# Shaping an antibody interface against a DUF3870 protein

The target is a DUF3870 domain-containing protein from Bacillota, possibly a single domain of it. The site spans loops, a strand and helices, mixing charged side chains with exposed leucines.

Target sequence: MEPFEIFISGYAKLPMGTTAEELYKVIAVGILVDKNTGEILDADCTLVTSVAKNLVNKLLVGKNILRFEEIEKAINERYFGTVKKSLISSIKKCHDKLKIILEEGPVEV

Starting antibody Fv: VH: QVQLQQWGAGLLKPSETLSLTCAVYGGSLSNYYWSWIRQPPGKGLEWIGEINHSGFTSYNPSLKSRVTMSVDTSKNQFSLKVSSVTAADTAVYFCARSSTSNPIMDVWGKGTTVTVSS VL: QSVLTQPPSASGTPGQRVSISCSGSSSKRRFAAVWWYQQLPGTAPKLLIFNNNKRPSGVPDRFSGSKSGTSASLAISGLRSEDEADYYCAAFDFITNEVVFGTGTKVTVL

In silico complex, binder last:
């Protein structure tokens, strides 16, 4: 694992009809990212079926998380499963987190 | 080895539409962005925009209102149109291949000189 | 909108080291990776450095790149007459979603 590889995760609430606990009513997307480029090196999510998780991985790996509009279009064109809006929102959170990390720079003590 | 060949009209009058085409040899349009870049005489490089094989585009905001790109997967080609040209659009126009993860332009066409007369 | 500023020219004698800066106009980082192109007279640009400091196959190791904060640099060590060219940095501006080229630097070998 290279020193520039970082893990970023994003969460979004699922549209549920029950009064269940908040934590298990979310979808999460995790990405391994090159912080110097924004390239997505690996991706996973909390969708139920392995086919759905594998598709999300295939749609994300090799793309740049900073180019969110391309990712959003790819998911809209290829993913017809449940909770698509929440899936997109969780990926948007990963995008937003990397932007914040980059904008604040390597100001470390 | 991927090669790009480009062509189009080299002499235009003001208000006409510039139209350029780039053909991809030795590779597929898939898994890449396909870019247009221009260089006015004696000036620097200016990115015009990019398109992928499914037709997703990103354009330079200063040119966006006048620029249209398209892809023809059956011919393995992509194209640029710039409407309402003026003398400011006189430049050498390059097509290029870039990666989807990073817009690294690793293969370039030879360029097409476009002159907008008065 | 975004501007990557380079010095308009740089020069050296054969064997010298020449450095070219590439700076964003904002105090905050809006670029992740920087890459560099060499443009010999009358030709299309050629990729020289990508992802800040990596060389494509066929590019000599006397070309090196670096990035710190909002600035990047290209260094040419052991300057040769064939290095006389225009050099452009480039980056993806993740605020405006556009590729930005630097203003360009003409390198002259004296």
């Amino acid at each position: 694992m290279e020193p520039f590889e970082i893990f970023i995760s994003g969460y979004a609430k699922l549209p549920m009809g029950t009064t269940a606990e908040e934590l298990y009513k979310v979808i999460a997307v995790g990405i391994l990212v090159d912080k110097n480029t924004g390239e997505i090196l690996d991706a996973d999510c909390t969708l139920v079926t392995s086919v759905a998780k594998n598709l999300v991985n295939k749609l994300l790996v090799g793309k740049n998380i900073l180019r969110f509009e391309e990712i959003e279009k790819a998911i809209n064109e290829r993913y017809f499963g449940t909770v698509k809006k929440s899936l997109i929102s969780s990926i948007k959170k990963c995008h937003d987190k990397l932007k914040i990390i980059l904008e604040e720079g390597p100001v470390e003590v | 080895q991927v090669q790009l060949q480009q062509w189009g009209a080299g002499l235009l009058k003001p208000s006409e539409t510039l139209s350029l085409t780039c053909a991809v040899y030795g590779g597929s349009l898939s898994n890449y962005y396909w870019s247009w870049i221009r260089q006015p005489p004696g000036k620097g490089l200016e990115w015009i925009g990019e398109i992928n094989h499914s037709g997703f585009t990103s354009y330079n905001p200063s040119l966006k209102s006048r620029v249209t790109m398209s892809v023809d997967t059956s011919k393995n080609q992509f194209s640029l149109k710039v409407s309402s040209v003026t003398a400011a659009d006189t430049a050498v126009y390059f097509c290029a291949r870039s990666s989807t993860s990073n817009p690294i332009m690793d293969v370039w066409g030879k360029g097409t000189t476009v002159t907008v007369s008065s | 909108q975004s501007v990557l500023t380079q010095p308009p020219s740089a020069s050296g004698t054969p064997g010298q080291r020449v450095s070219i800066s590439c700076s964003g106009s904002s105090s905050k980082r809006r670029f992740a990776a920087v890459w560099w192109y060499q443009q010999l007279p009358g030709t299309a640009p050629k990729l020289l450095i990508f992802n800040n400091n990596k060389r494509p196959s066929g590019v000599p190791d006397r070309f090196s790149g670096s990035k710190s904060g909002t600035s990047a640099s290209l260094a040419i060590s052991g300057l040769r007459s064939e290095d006389e060219a225009d050099y452009y940095c480039a980056a993806f501006d993740f605020i405006t979603n556009e590729v930005v080229f630097g203003t360009g630097t003409k390198v002259t070998v004296l």

Heavy- and light-chain residues carry the prefixes H: and L:, target residues have none, and numbering is sequential along each chain. All structures and effects on binding are computed estimates, untested by experiment. Each variant is compared with the parent, the best design so far.

## Variant 1

What does H:F56Y/H:T100L/H:S101R do?

Result: It is expected to reduce affinity. In the parent, H:F56 of CDR-H2 lies against E69, E70 and K73. In CDR-H3, H:T100 hydrogen-bonds to the G62 backbone and H:S101 touches E39. All three side chains grow, so crowding is possible, but the variant has no reliable pose to confirm it.

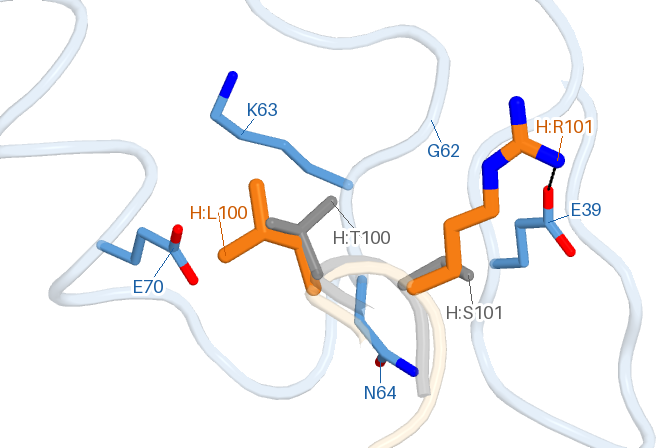
H:S101R and H:T100L near target E39, G62, K63, N64 and E70, with old side chains gray, new ones orange and target residues blue. In every panel, a dashed line is a polar contact in that particular model; the text follows the consensus of the predictions, so the two can differ.

## Variant 2

How does H:S101T fare alone?

Result: It is inferior by the score. Serine rests against E39 while its backbone hydrogen-bonds to N64. Threonine keeps the hydroxyl but adds a methyl close to the backbone, which may disturb that fit. Its own contacts are uncertain.

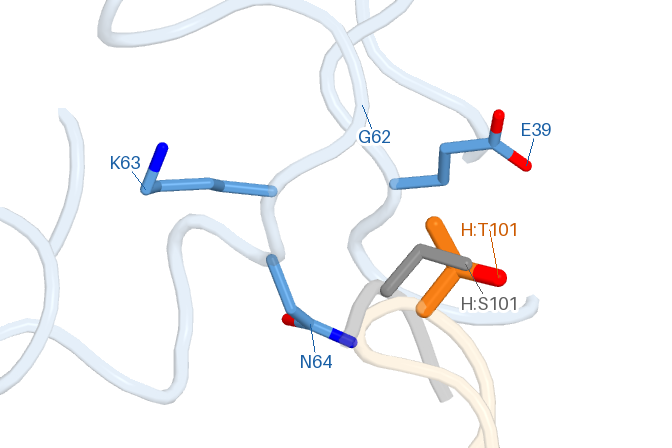
H:S101T beside target E39, G62, K63 and N64.

## Variant 3

What follows from H:F56W/L:R29L?

Result: Affinity is expected to fall sharply. Tryptophan enlarges the ring facing E69, E70 and K73, while leucine shortens and neutralizes a CDR-L1 residue that lay against L102, G105 and P106. The complex cannot be modeled confidently, and either replacement could be responsible.

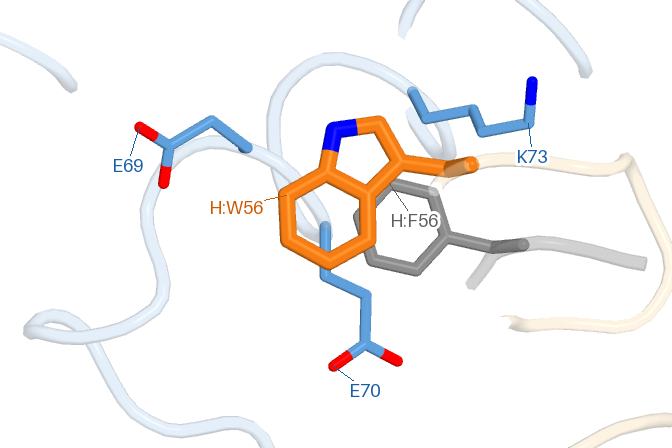
H:F56W with target E69, E70 and K73.

## Variant 4

How does H:E50R/H:S101A compare with the parent?

Result: It is far inferior by the score. H:E50 in CDR-H2 forms a salt bridge with R67, so arginine plausibly turns attraction into repulsion. Alanine also removes the hydroxyl of the serine beside E39. No dependable pose emerges, and the effects cannot be separated.

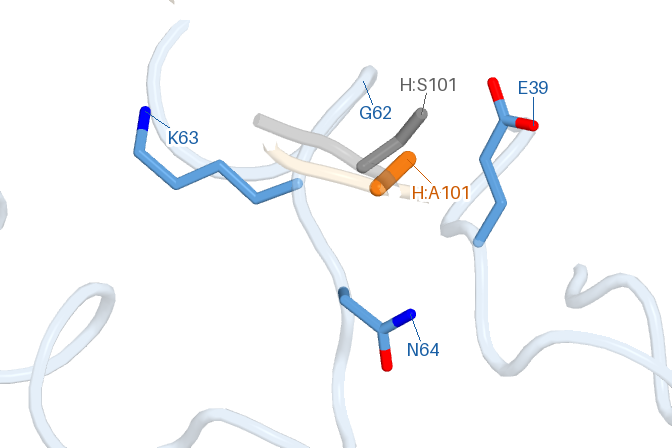
H:S101A near target E39, G62, K63 and N64.

## Variant 5

What is the effect of H:E50W/H:G55W/L:I95Y?

Result: The combination is expected to reduce affinity greatly. It removes the acid that pairs with R67 and adds large rings where contact was faint: H:G55 near K73, and L:I95 of CDR-L3 near K99 and E103. Lost charge pairing and excess bulk are both plausible causes, though the new geometry is unresolved.

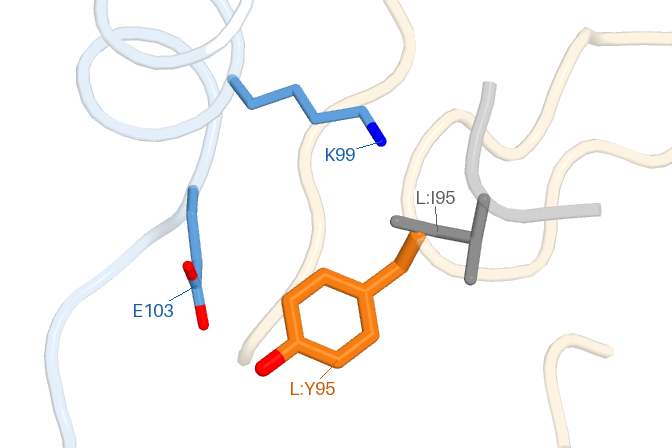
L:I95Y with target K99 and E103.

## Variant 6

Where does H:S101Q/L:N97E rank?

Result: By the score, it is much inferior. Glutamine lengthens the side chain beside E39. L:N97 in CDR-L3 only grazes L66 and E69, and a glutamate there might be repelled by E69. Without a trustworthy pose, this remains conjecture.

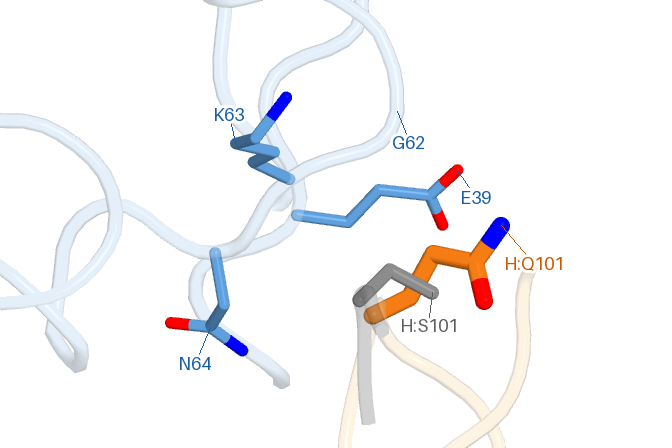
H:S101Q beside target E39, G62, K63 and N64.

## Variant 7

What happens with H:Y33D/L:R29Y/L:N51Q?

Result: A large reduction in affinity is expected. H:Y33 in CDR-H1 lies against R67 and E70 and hydrogen-bonds to E70. Aspartate discards the ring and could set one acid against another. The other replacements alter residues touching L102, G105 and P106 (L:R29) and T37 (L:N51), and the variant's placement is too uncertain to show which matters.

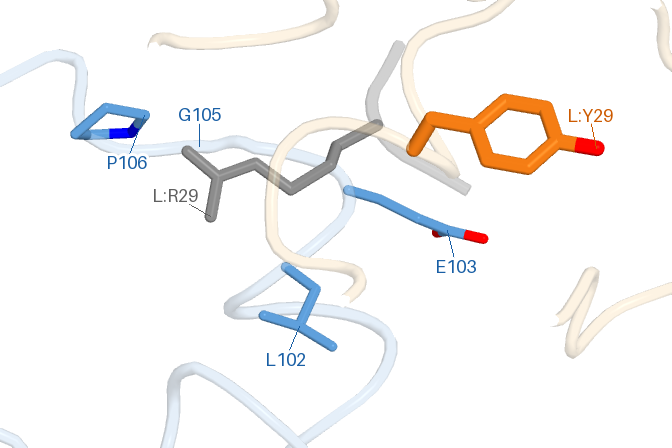
L:R29Y, laid onto the earlier design's pose, near target L102, E103, G105 and P106.

## Variant 8

How does H:F56V/H:S101D/L:F94Y perform?

Result: It scores as far inferior. L:F94 in CDR-L3 nestles among L66, K99, L102 and E103, where an added hydroxyl may be costly to bury. Aspartate brings negative charge toward E39, and valine offers less surface to E69, E70 and K73. No credible complex is available to distinguish these explanations.

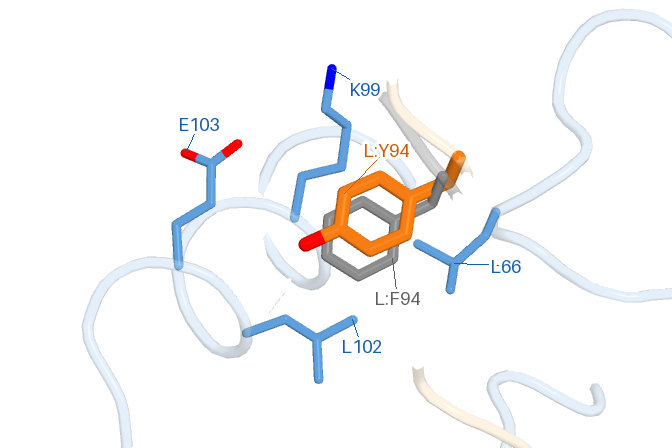
L:F94Y among target L66, K99, L102 and E103.

## Variant 9

What comes of H:Y33Q/L:K28R/L:A33Q?

Result: These replacements are expected to reduce affinity strongly, so the starting design remains the parent. The ring against R67 and E70 is removed, and glutamine might crowd L:A33's position, which touches T37 and shares a backbone hydrogen bond with N36. L:K28 has no stable contact to lose. The new contacts cannot be established.

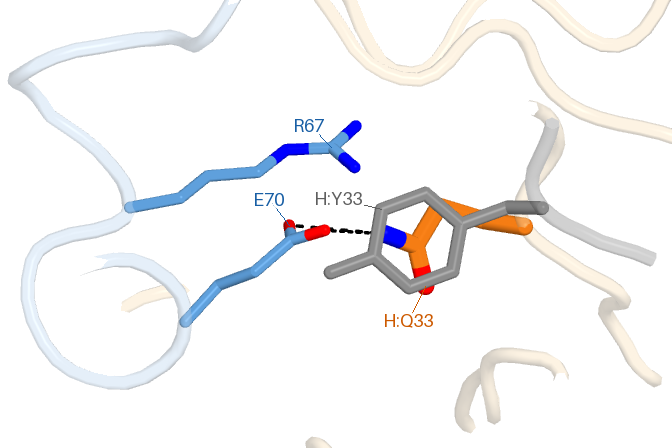
H:Y33Q with target R67 and E70.

## Variant 10

What does H:F56I do alone?

Result: It is expected to enhance affinity and is carried forward. Isoleucine keeps the contacts with E69, E70 and K73, so an aromatic ring appears unnecessary there. Elsewhere, the backbones of H:S99 and H:T100 gain hydrogen bonds to R67, and L:R29 reaches E103. A compact aliphatic group may suit the hydrocarbon stems of the charged helix residues and let CDR-H3 settle closer.

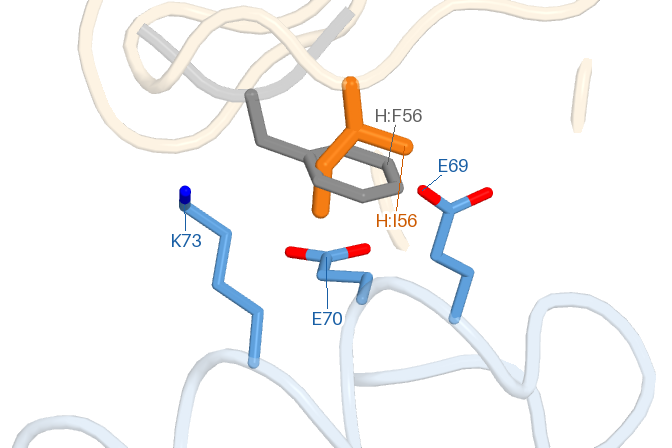
H:F56I against target E69, E70 and K73.

## Variant 11

How does L:N51H/L:I95Q fare?

Result: The pair is inferior by the score. Histidine preserves the CDR-L2 contact with T37, and glutamine turns a faint touch on E103 into packing and a hydrogen bond. However, the backbone bond between L:A33 and N36 disappears, as do the contacts of L:R29 with E103 and L:F94 with K99. These losses may outweigh the local gain.

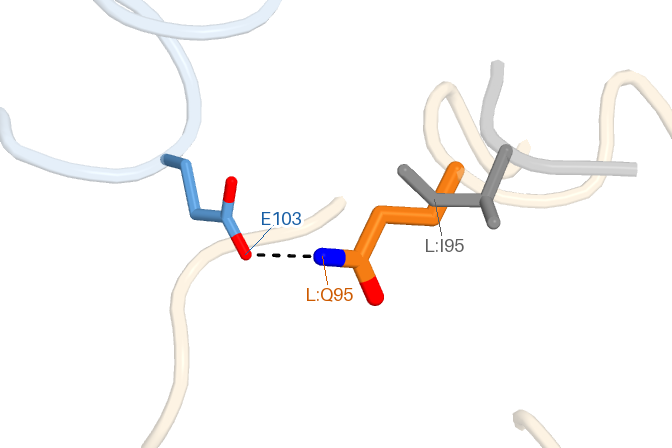
L:I95Q beside target E103.

## Variant 12

What follows from H:S101H/L:A33L?

Result: Expected affinity is greatly reduced. Histidine retains serine's contacts with E39 and N64, whereas leucine loses alanine's backbone bond to N36 and only brushes N36 and T37. Although L:I95 gains packing with E103, H:Y33 loses it with E70, L:R29 with E103, and L:F92 with L66. Leucine may prevent CDR-L1 from approaching closely, but its effect is not isolated.

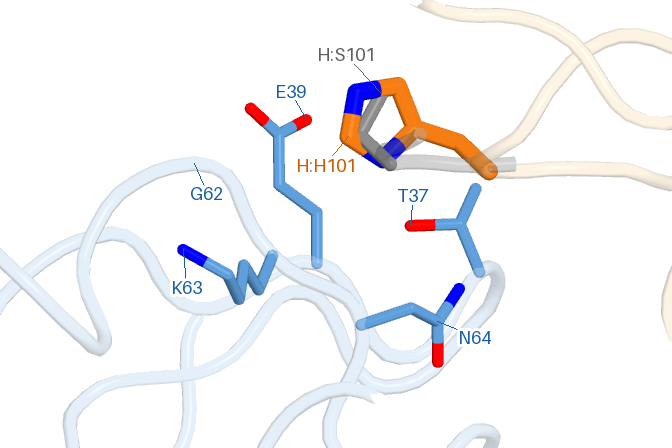
H:S101H near target T37, E39, G62, K63 and N64.

## Variant 13

Where does L:N51F/L:N97H rank?

Result: It is far inferior by the score. Rings replace two small amides, one against T37 and one just reaching L66. The variant yields no reliable pose, and those modest parental contacts do not explain so large a drop.

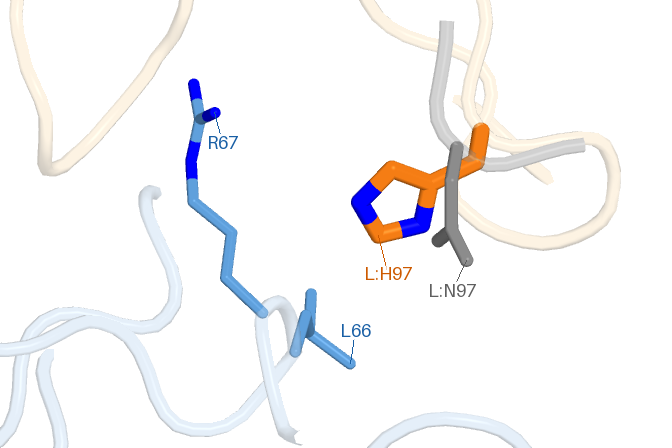
L:N97H with target L66 and R67.

## Variant 14

What is the effect of H:S101G/L:N51D?

Result: It is expected to reduce affinity. Glycine keeps the backbone bond to N64 but loses the packing against E39. Aspartate still touches T37, and L:I95 gains contact with E103. The cost could come from lost packing, a more flexible CDR-H3 or the added negative charge.

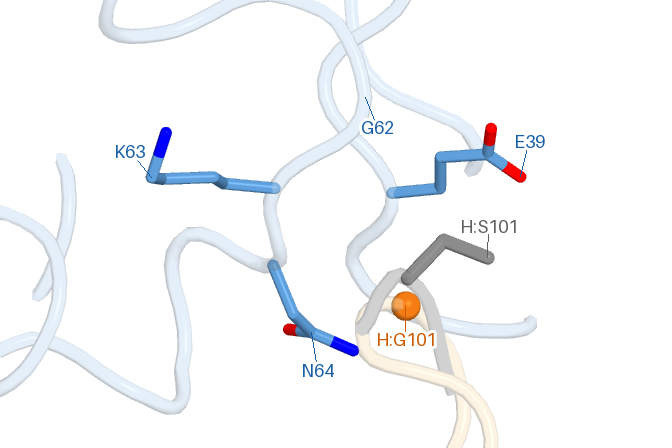
H:S101G beside target E39, G62, K63 and N64.

## Variant 15

How does H:T100P/L:R30L/L:I95K compare with the parent?

Result: It is far superior by the score, and all three replacements are carried forward. Where isoleucine only grazed E103, L:K95 lies against it and forms a salt bridge. H:P100 gives up threonine's contact with K63 but keeps the backbone bond to R67, perhaps stiffening the loop in a useful shape. Neither L:R30 nor L:L30 contacts the target steadily.

Neighboring L:F31 gains packing with N36, T37 and G38, while L:R29 leaves E103 and L:F94 loses a backbone bond to K99. The salt bridge is an appealing explanation, but no single replacement can be credited.

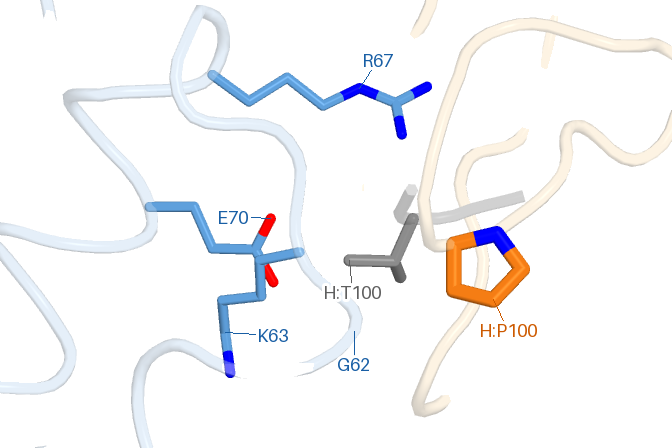
H:T100P near target G62, K63, R67 and E70.

## Variant 16

What happens with H:P103F/L:F31L?

Result: The pair is expected to enhance affinity, giving a new parent. In CDR-H3, proline scarcely reached R67, whereas H:F103 lies against both N64 and R67. In CDR-L1, L:L31 keeps N36, T37, L66 and L102 as partners but gives up G38 and L98.

Backbone hydrogen bonds form from H:N102 to R67 and from L:F94 to K99, while the bonds from L:A32 to N36 and from L:N97 to L66 are lost. Fuller enclosure of R67 may account for the gain, though neither replacement is tested alone.

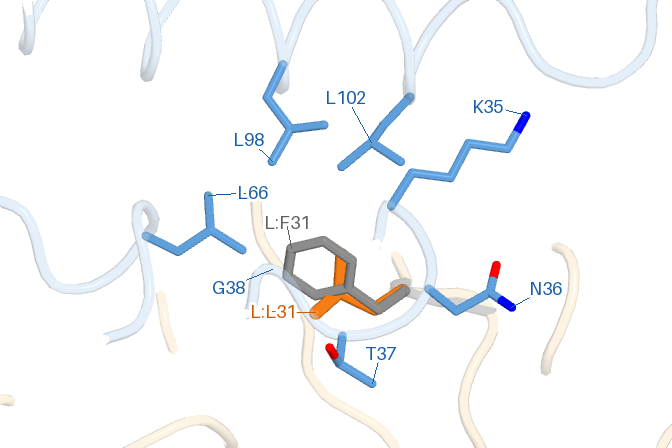
L:F31L among target K35, N36, T37, G38, L66, L98 and L102.

## Variant 17

What does L:N51Q do alone?

Result: Expected affinity is essentially unchanged, and the parent stays. The longer amide rests against T37, which asparagine now only skims, but this contact seems to add little. The result hints that the other replacements drove the loss in variant 7, although that parent was different.

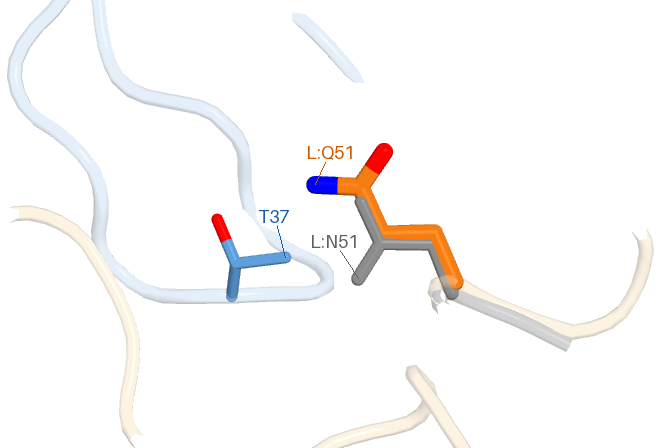
L:N51Q beside target T37.

## What the target wants

The best design is variant 16, far superior to the start by the score and with a confidently modeled interface. It carries H:F56I/H:T100P/H:P103F and L:R30L/L:F31L/L:I95K.

Final sequence: VH: QVQLQQWGAGLLKPSETLSLTCAVYGGSLSNYYWSWIRQPPGKGLEWIGEINHSGITSYNPSLKSRVTMSVDTSKNQFSLKVSSVTAADTAVYFCARSSPSNFIMDVWGKGTTVTVSS VL: QSVLTQPPSASGTPGQRVSISCSGSSSKRLLAAVWWYQQLPGTAPKLLIFNNNKRPSGVPDRFSGSKSGTSASLAISGLRSEDEADYYCAAFDFKTNEVVFGTGTKVTVL

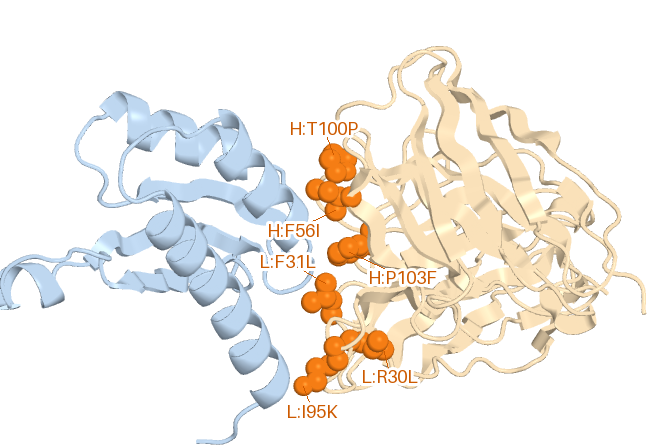
The whole final complex, with the target pale blue, the binder pale orange and side chains that differ from the start as orange spheres.

The predictions favor a binder that surrounds R67. An acid, H:E50, supplies the countercharge, the rings of H:Y33 and H:F103 provide packing, and the backbones of H:S99, H:P100 and H:N102 offer hydrogen bonds. Nearby, H:Y33 also bonds to E70, aliphatic H:I56 covers E69, E70 and K73, and small H:S101 fits beside E39 and N64.

On the light chain, they favor hydrophobic side chains over the exposed leucines: L:L31 and L:F94 meet L66 and L102, and L:F92 adds to the cover on L66. Positive L:K95 pairs with E103, while small L:A33 makes a backbone bond to N36.

The predictions disfavor variants that remove the acid of H:E50 or the ring of H:Y33, enlarge L:A33, or replace H:S101. Apart from H:S101T, these warnings rest on combined replacements, so they are less certain for any one position.